Interviewer: What surface does this nanobody cover on its target, the bacterial small ribosomal subunit protein uS8?

Designer: Mainly one face of a helix and the neighbouring strand, where charged side chains surround an exposed tyrosine. All the structures and outcomes here are computed predictions; none is measured.

Interviewer: The target sequence is MVNHSVSDFIIRIKNAAKARRREIKIPYTRIGRDIAKVLYGEGFLEEVREEKSGNNKVLSIKLKYKNRVPILTDVQIVSKPSLRIYSSSRNLVANQRKGMYTIILSTNKGIMTGNDAQKKKVGGEALFKIW

The starting nanobody is QVQLVESGGGLVQAGDSLRVSCAGSGFLFDFFRVGWFRQAPGKEREFVASIDDSGSTYYADSVRGRFTISRDNAESMMYLQMNSLKPEDTAVYYCAAANPNPPDPTSPSSYAYWGQGTQVTVSS

Co-folded model of the target and the binder:
Amino acid sequence: MVNHSVSDFIIRIKNAAKARRREIKIPYTRIGRDIAKVLYGEGFLEEVREEKSGNNKVLSIKLKYKNRVPILTDVQIVSKPSLRIYSSSRNLVANQRKGMYTIILSTNKGIMTGNDAQKKKVGGEALFKIW
Amino acid sequence: QVQLVESGGGLVQAGDSLRVSCAGSGFLFDFFRVGWFRQAPGKEREFVASIDDSGSTYYADSVRGRFTISRDNAESMMYLQMNSLKPEDTAVYYCAAANPNPPDPTSPSSYAYWGQGTQVTVSS
């Protein structure tokens, strides 16, 4: 089961993309920052900054666009409780490439894509798919 | 405003060591691949070394075994330790930053942000 903080974070980004917003601000969490780092490296985000909003810290996130269309098309929360993806699964890599989506995992070495987990030979809990 | 500022360049003798530093500001330093390029007079800018966001390092063949790249994400710093320096290492050394997984991490076109450069001169 994806925890509330992860689903809240990624749904805010999904909704911003659907609304064609260029920038949003989300309350800071460490897991949100870690997710934003992965999304930035995968080319979904143009910029990520940390800002103060009064006494509170926020993540300021700019969505990446190509030809006035957001690179981020959609997000699918992984709804099965305790879904675990093993780094040795050939089907993980093949299915990701065929579906043209990126799977995001929580592993003992941090938040990463399914491809990175395979390279680092770690497994983890699936959080969401993004494309 | 993104800034990359090099320091530590200077004049040294062949065989000496020198360490150059790069301070990053205005961005989340740990999100980026960072690297060193150099440009000698009359030559094109060439790749020296890079270090990705996870700490994996890459070196040009001409410097492997002599140069060591490192980063300190807590201080937003990158370093290049240059040992056994040769006159052909004489160049302006540039700090650069890119997305962590560029198509070609050895190409200058993969890097979006650049410093002003620091001169390293190795006399014989």

Numbering sequentially along each chain, with no antibody scheme, what touches what?

Designer: In the binder's CDR1, L28 rests on target V48 and E50, D30 pairs with target R33 and K37, F31 lies against target A36, K37, Y40 and V48, and F32 meets Y40. D53 in CDR2 also pairs with K37, and P100 in CDR3 sits on target G41. Every substitution is in the binder, and each variant is compared with the reference, the best design so far.

Interviewer: Real talk, is L28→E bad news for binding?

Designer: Yes, predicted binding suffers badly. Leucine covers target V48 and E50, whereas the glutamate variant has no reliable docking. A negative charge probably fits poorly between a hydrophobic valine and another acid.

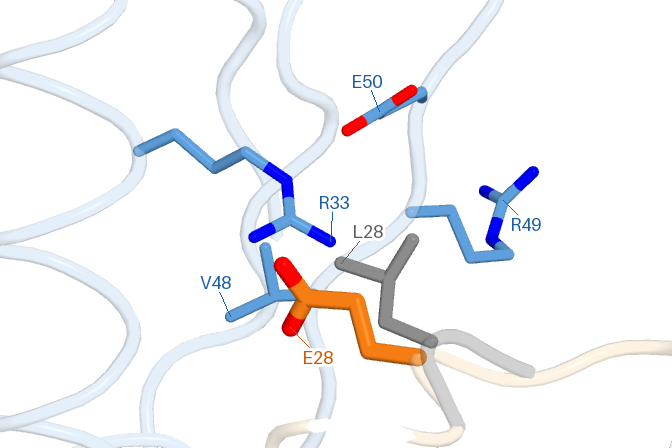
L28→E overlaid on the earlier pose near target R33, V48 and E50, with the old side chain gray, the new orange and target residues blue. These views use one predicted model apiece and draw its polar contacts as dashes; only those that persist from model to model count as bonds in the text.

Interviewer: Evaluate A98→G, T106→R and A112→K together in CDR3.

Designer: This variant probably outperforms the reference, and it takes over. None of these positions had a lasting contact, but K112 now forms a salt bridge with target E46. Binder P100 also reaches target Y40, and binder N101 hydrogen-bonds to the G41 backbone. The new charge pair is a plausible cause, though G98 and R106 could contribute without touching the target.

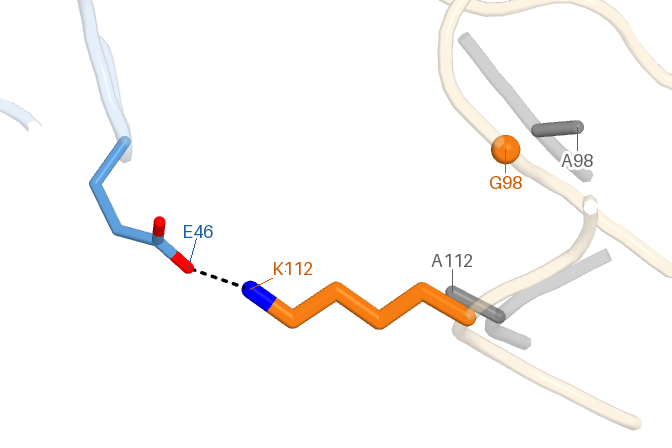
A112→K and A98→G, with target E46.

Interviewer: Judge D30→S, F32→N and P100→E: does binding drop?

Designer: Yes, it is predicted to drop steeply, with no convincing placement. Serine cannot keep the salt bridges to target R33 and K37, while polar groups replace the two rings resting on target Y40. Any of these could be responsible.

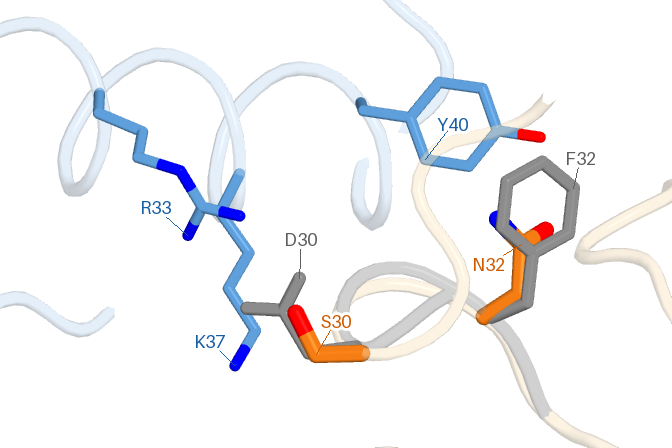
D30→S and F32→N overlaid on the earlier pose, with target R33, K37 and Y40.

Interviewer: Is binding gained or reduced with D30→T, F31→K and K112→R?

Designer: Greatly reduced in the prediction, and the pose becomes uncertain. Arginine keeps the charge facing target E46, but threonine removes an acid and lysine replaces the central aromatic ring. That makes CDR1 more positive beside target R33 and K37, so I suspect repulsion and lost packing.

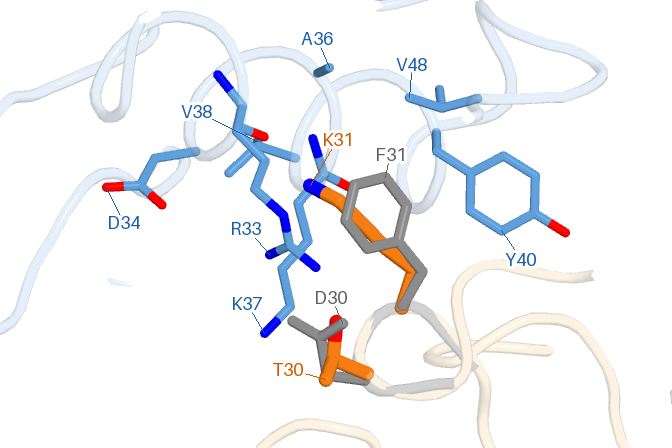
F31→K and D30→T overlaid on the earlier pose, with target R33, K37, Y40 and V48.

Interviewer: Might P100→Y be expected to bind more poorly?

Designer: Yes, poorer binding is expected. Proline lies on target Y40 and G41; tyrosine lies on K37 and G41 and hydrogen-bonds to the K37 backbone. Binder N99 and N101 pick up packing too. These added contacts don't explain the decline, and proline stays.

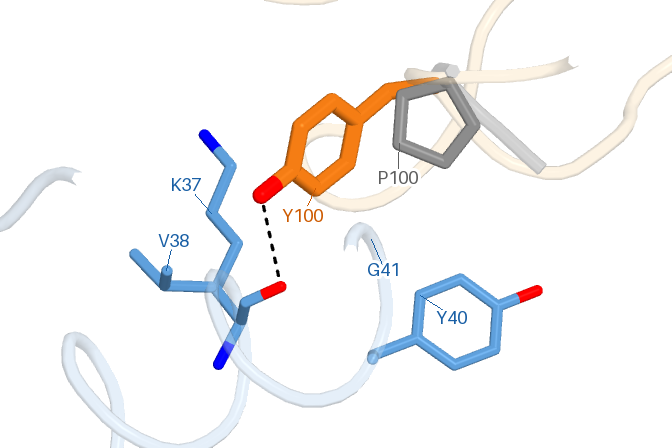
P100→Y, with target K37, Y40 and G41.

Interviewer: Are F31→V and N99→Q bad news?

Designer: Yes, modelled binding suffers heavily, and no clear complex emerges. F31 stretches from target R33 to V48, a span valine is probably too small to fill. N99 hydrogen-bonds to the target's Y40 backbone, which the longer glutamine may overshoot. The two effects can't be separated here.

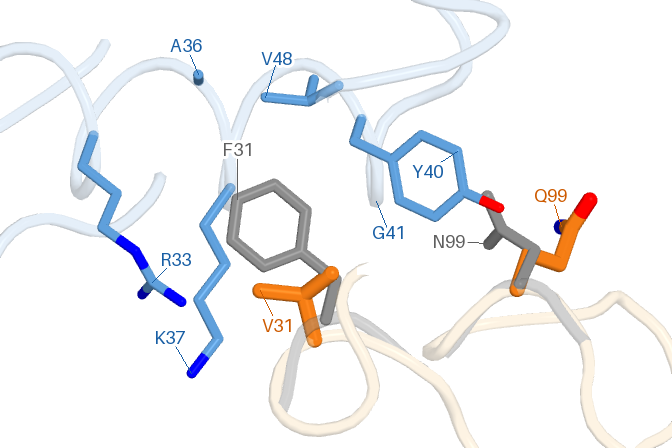
F31→V and N99→Q overlaid on the earlier pose, with target A36, Y40, G41 and V48.

Interviewer: How does the variant with F31→L and F32→I compare?

Designer: It probably underperforms the reference by a wide margin. Both phenylalanines touch target Y40, and without them the docking is unreliable. The replacements are still hydrophobic, which suggests that flat ring shape matters at one position or both.

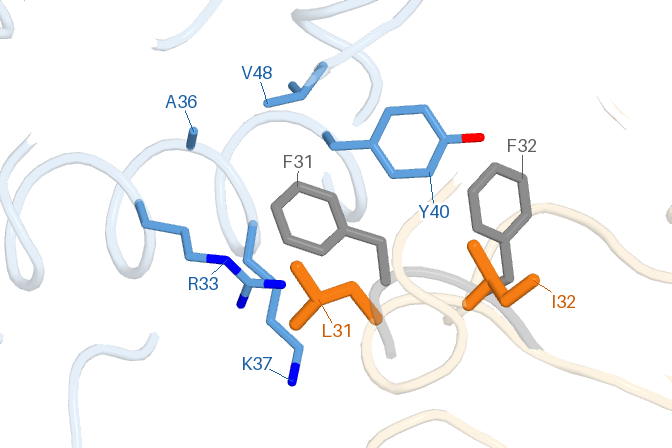
F31→L and F32→I overlaid on the earlier pose, with target K37, Y40 and V48.

Interviewer: Does binding drop with the binder's R33→N, S54→D and K112→A?

Designer: Yes, the predicted drop is large, and the pose is in doubt. Binder R33 has no stable target contact, and S54 only grazes target K120. Alanine gives up the salt bridge to target E46, but the starting design docks with alanine there, so the other substitutions may matter too.

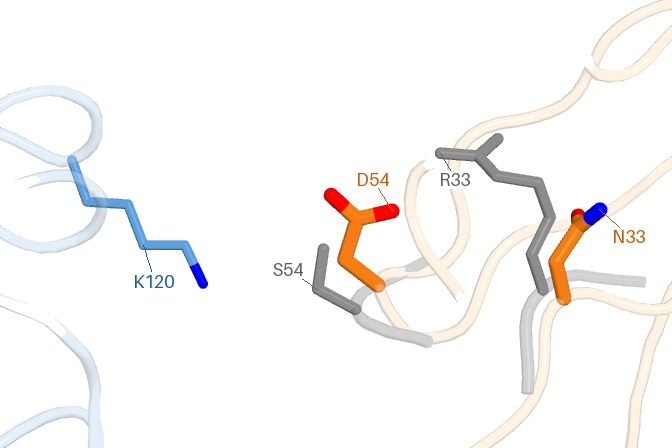
Binder S54→D and R33→N, with target K120.

Interviewer: Gained or reduced with P100→D and K112→Y?

Designer: Sharply reduced, by prediction, with no dependable arrangement. Aspartate puts a charge where proline covers target Y40 and G41, not far from the acidic E42, and tyrosine cannot form the salt bridge with target E46. Both could hurt.

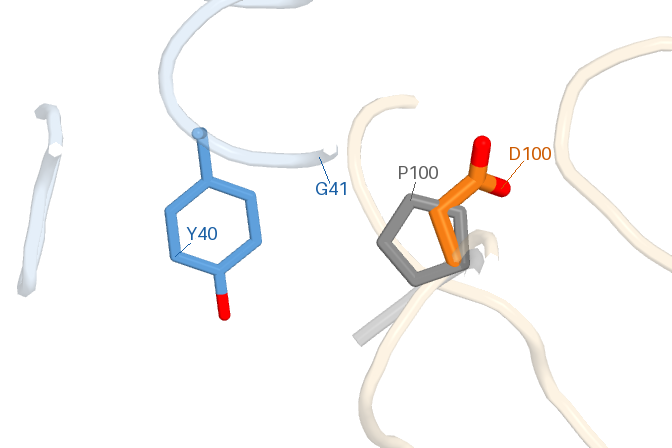
P100→D overlaid on the earlier pose, with target Y40 and G41.

Interviewer: Should we expect poorer binding from L28→W?

Designer: Yes, much poorer binding is expected. Leucine's seat on target V48 and E50 gives way to an uncertain pose, perhaps because tryptophan is too bulky. Taken with the glutamate result, this suggests a spot suited to a modest, nonpolar side chain.

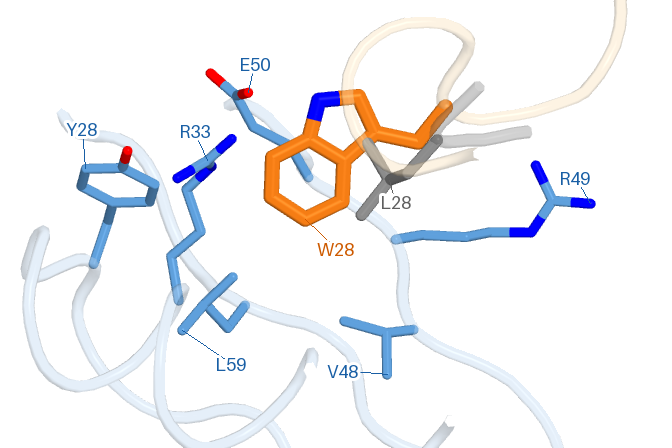
L28→W, with target R33, V48, R49 and E50.

Interviewer: Is N101→R bad news for binding?

Designer: No, good news: predicted binding rises, and this becomes the reference. Asparagine's hydrogen bond to the target's G41 backbone goes, and arginine only brushes G41, E42 and D116. Binder D53 and P100 also lose some packing. The contacts alone don't account for the gain, though a positive charge near two target acids may help.

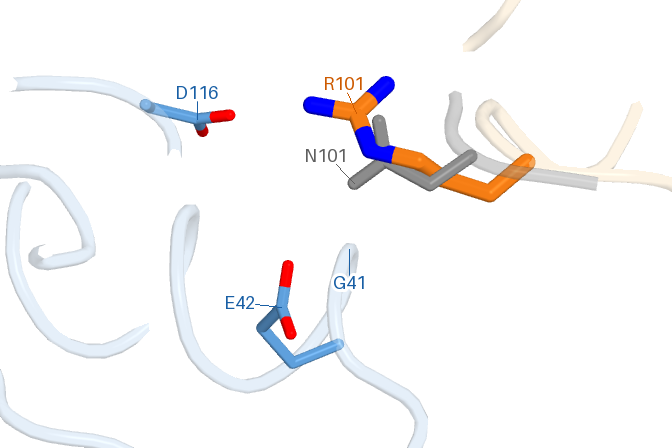
N101→R, with target G41, E42 and D116.

Interviewer: Evaluate P100→Y now that R101 is present.

Designer: It probably underperforms the reference, so proline remains. Tyrosine trades proline's contact with target Y40 for K37 and G41, again bonding to the K37 backbone. Binder F32 and N99 gain contacts with Y40, and K37's salt bridge shifts from binder D30 to D53. The rearrangement may cost more than it returns.

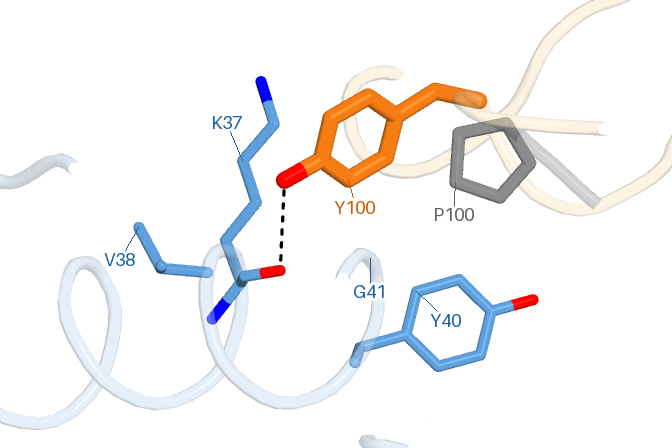
P100→Y in the R101 background, with target K37, Y40 and G41.

Interviewer: Judge P103→R: does binding drop?

Designer: No, computed binding holds about steady. Neither residue makes lasting contact from this part of CDR3, so the added charge apparently has no partner. The reference is unchanged.

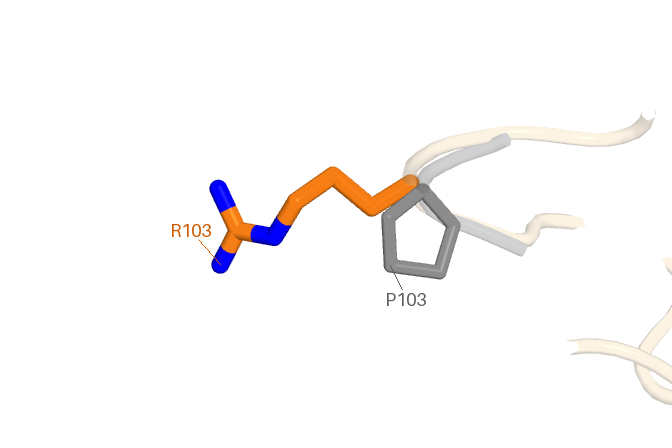
P103→R, with no target residue close enough to draw.

Interviewer: Is binding gained or reduced with F31→L alone?

Designer: Predicted binding is greatly reduced. Phenylalanine packs against target R33, A36, K37, Y40 and V48, and leucine yields no trustworthy pose. This isolates position 31: hydrophobicity alone seems insufficient, and the broad ring is probably needed to span helix and strand.

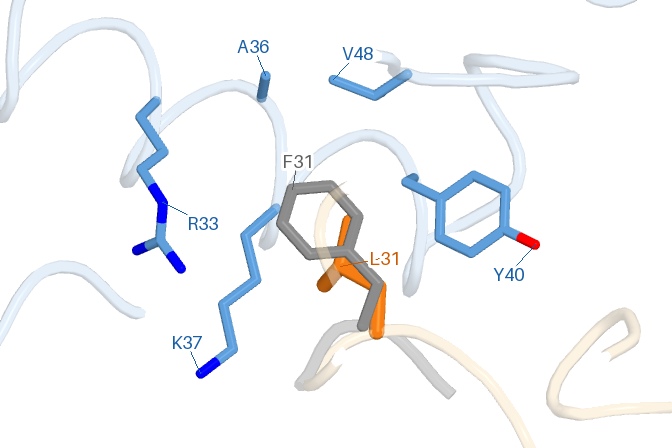
F31→L, with target R33, A36, K37, Y40 and V48.

Interviewer: Might L28→I with D53→N bind more poorly?

Designer: Yes, it should bind less well, though it still docks. Isoleucine keeps target V48 and E50 and adds R49. N53 rests on target K37, which D53 was only skimming, and binder F32 gains packing on Y40. Lost charge attraction or isoleucine's different branching might explain the decline; the contacts don't.

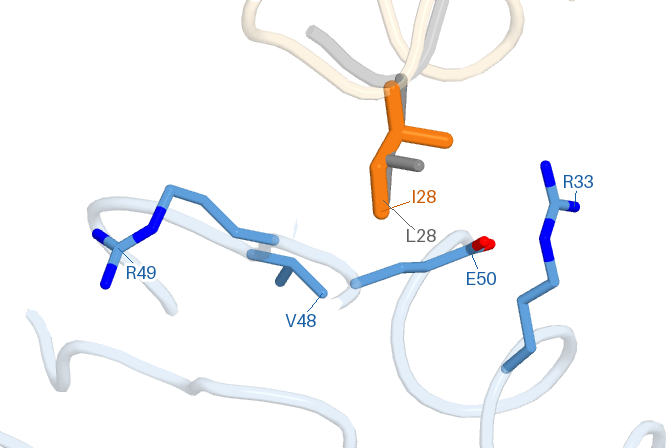
L28→I, with target V48, R49 and E50.

Interviewer: Are D30→M, F31→N and R101→N bad news?

Designer: Yes, predicted binding suffers severely, with no settled pose. The variant loses the acid facing target R33 and K37, the central ring, and the positive charge near target E42 and D116. Losing F31 might be enough, judging by leucine, but all three may contribute.

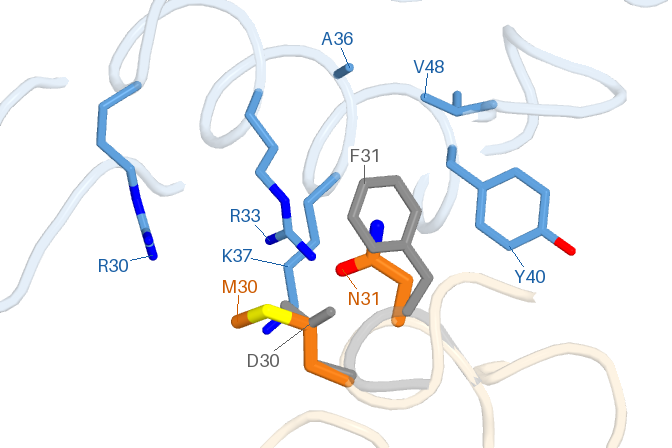
F31→N and D30→M overlaid on the earlier pose, with target R33, K37, Y40 and V48.

Interviewer: Evaluate F32→H together with P100→Y.

Designer: It probably outperforms the reference, and both substitutions carry forward. F32 hardly reaches target Y40, whereas histidine packs against it and hydrogen-bonds to it. Y100 bonds to the K37 backbone and now covers Y40 as well as K37 and G41. Binder N99 grips Y40, and K37's salt bridge again moves from D30 to D53. Since P100→Y alone scores worse from the same reference, histidine makes the difference in this pairing. Its effect without Y100 is unknown.

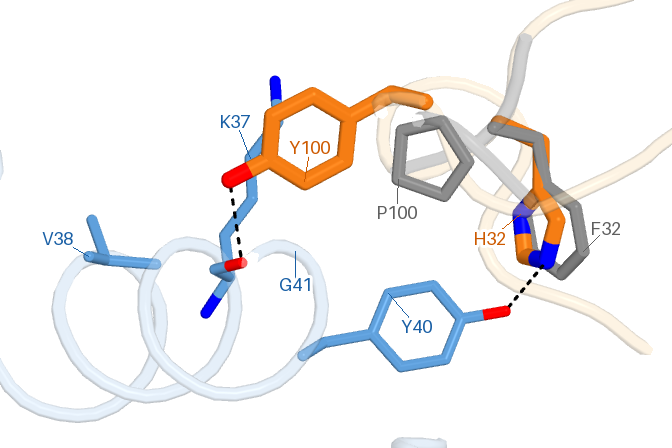
P100→Y and F32→H, with target K37, Y40 and G41.

Interviewer: Judge Y100→E with R101→H: does binding drop?

Designer: Yes, it falls a long way in the prediction. Glutamate just grazes target G41, giving up tyrosine's packing and backbone bond. In the reference, R101 now forms salt bridges with target E42 and D116; histidine, mostly uncharged, keeps only the G41 contact. Binder N99 loses its packing on Y40, and D30's regained bridge to K37 evidently cannot compensate.

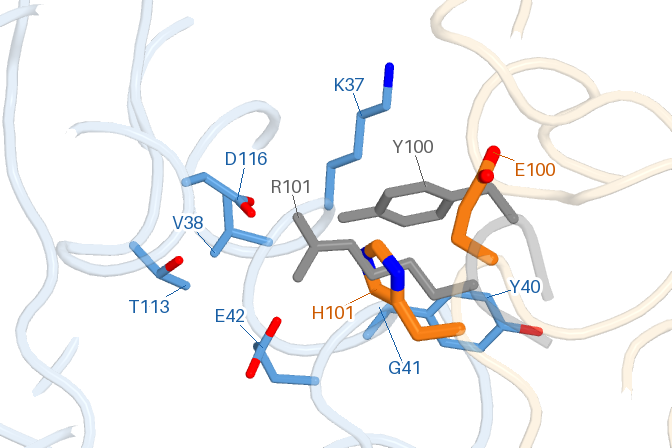
R101→H and Y100→E, with target K37, Y40, G41, E42 and D116.

Interviewer: Which design is best overall?

Designer: The one carrying F32→H, A98→G, P100→Y, N101→R, T106→R and A112→K. It is predicted to bind far better than the start, with a confidently modelled interface.

Its sequence is QVQLVESGGGLVQAGDSLRVSCAGSGFLFDFHRVGWFRQAPGKEREFVASIDDSGSTYYADSVRGRFTISRDNAESMMYLQMNSLKPEDTAVYYCAAGNYRPPDPRSPSSYKYWGQGTQVTVSS

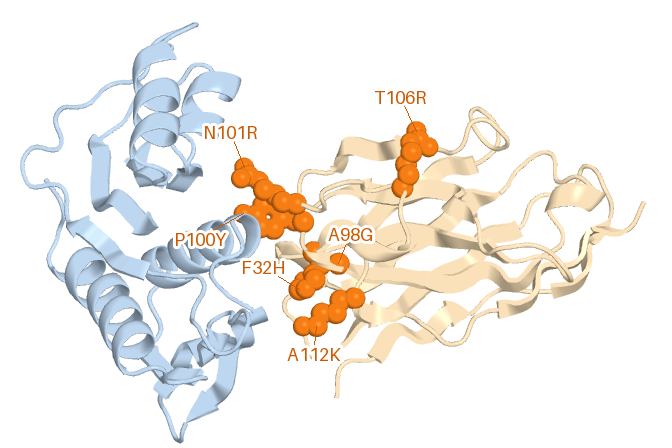
The whole final complex, target pale blue and binder pale orange, with side chains that differ from the start as orange spheres.

Interviewer: So what does this target want from a binder?

Designer: The predictions favor phenylalanine at binder position 31, spanning helix and strand, and leucine at 28 over target V48. Around target Y40 they favor H32 and Y100 as a pair, alongside N99's backbone hydrogen bond.

They also favor complementary charges around that core: binder D30 and D53 facing target R33 and K37, binder R101 facing E42 and D116, and binder K112 facing E46. Of those, only position 101 is tested alone.

Avoid shrinking F31, putting an acid or a bulky ring at 28, or introducing Y100 without H32. Acids at 100 also look unfavorable, although they only appear alongside other substitutions.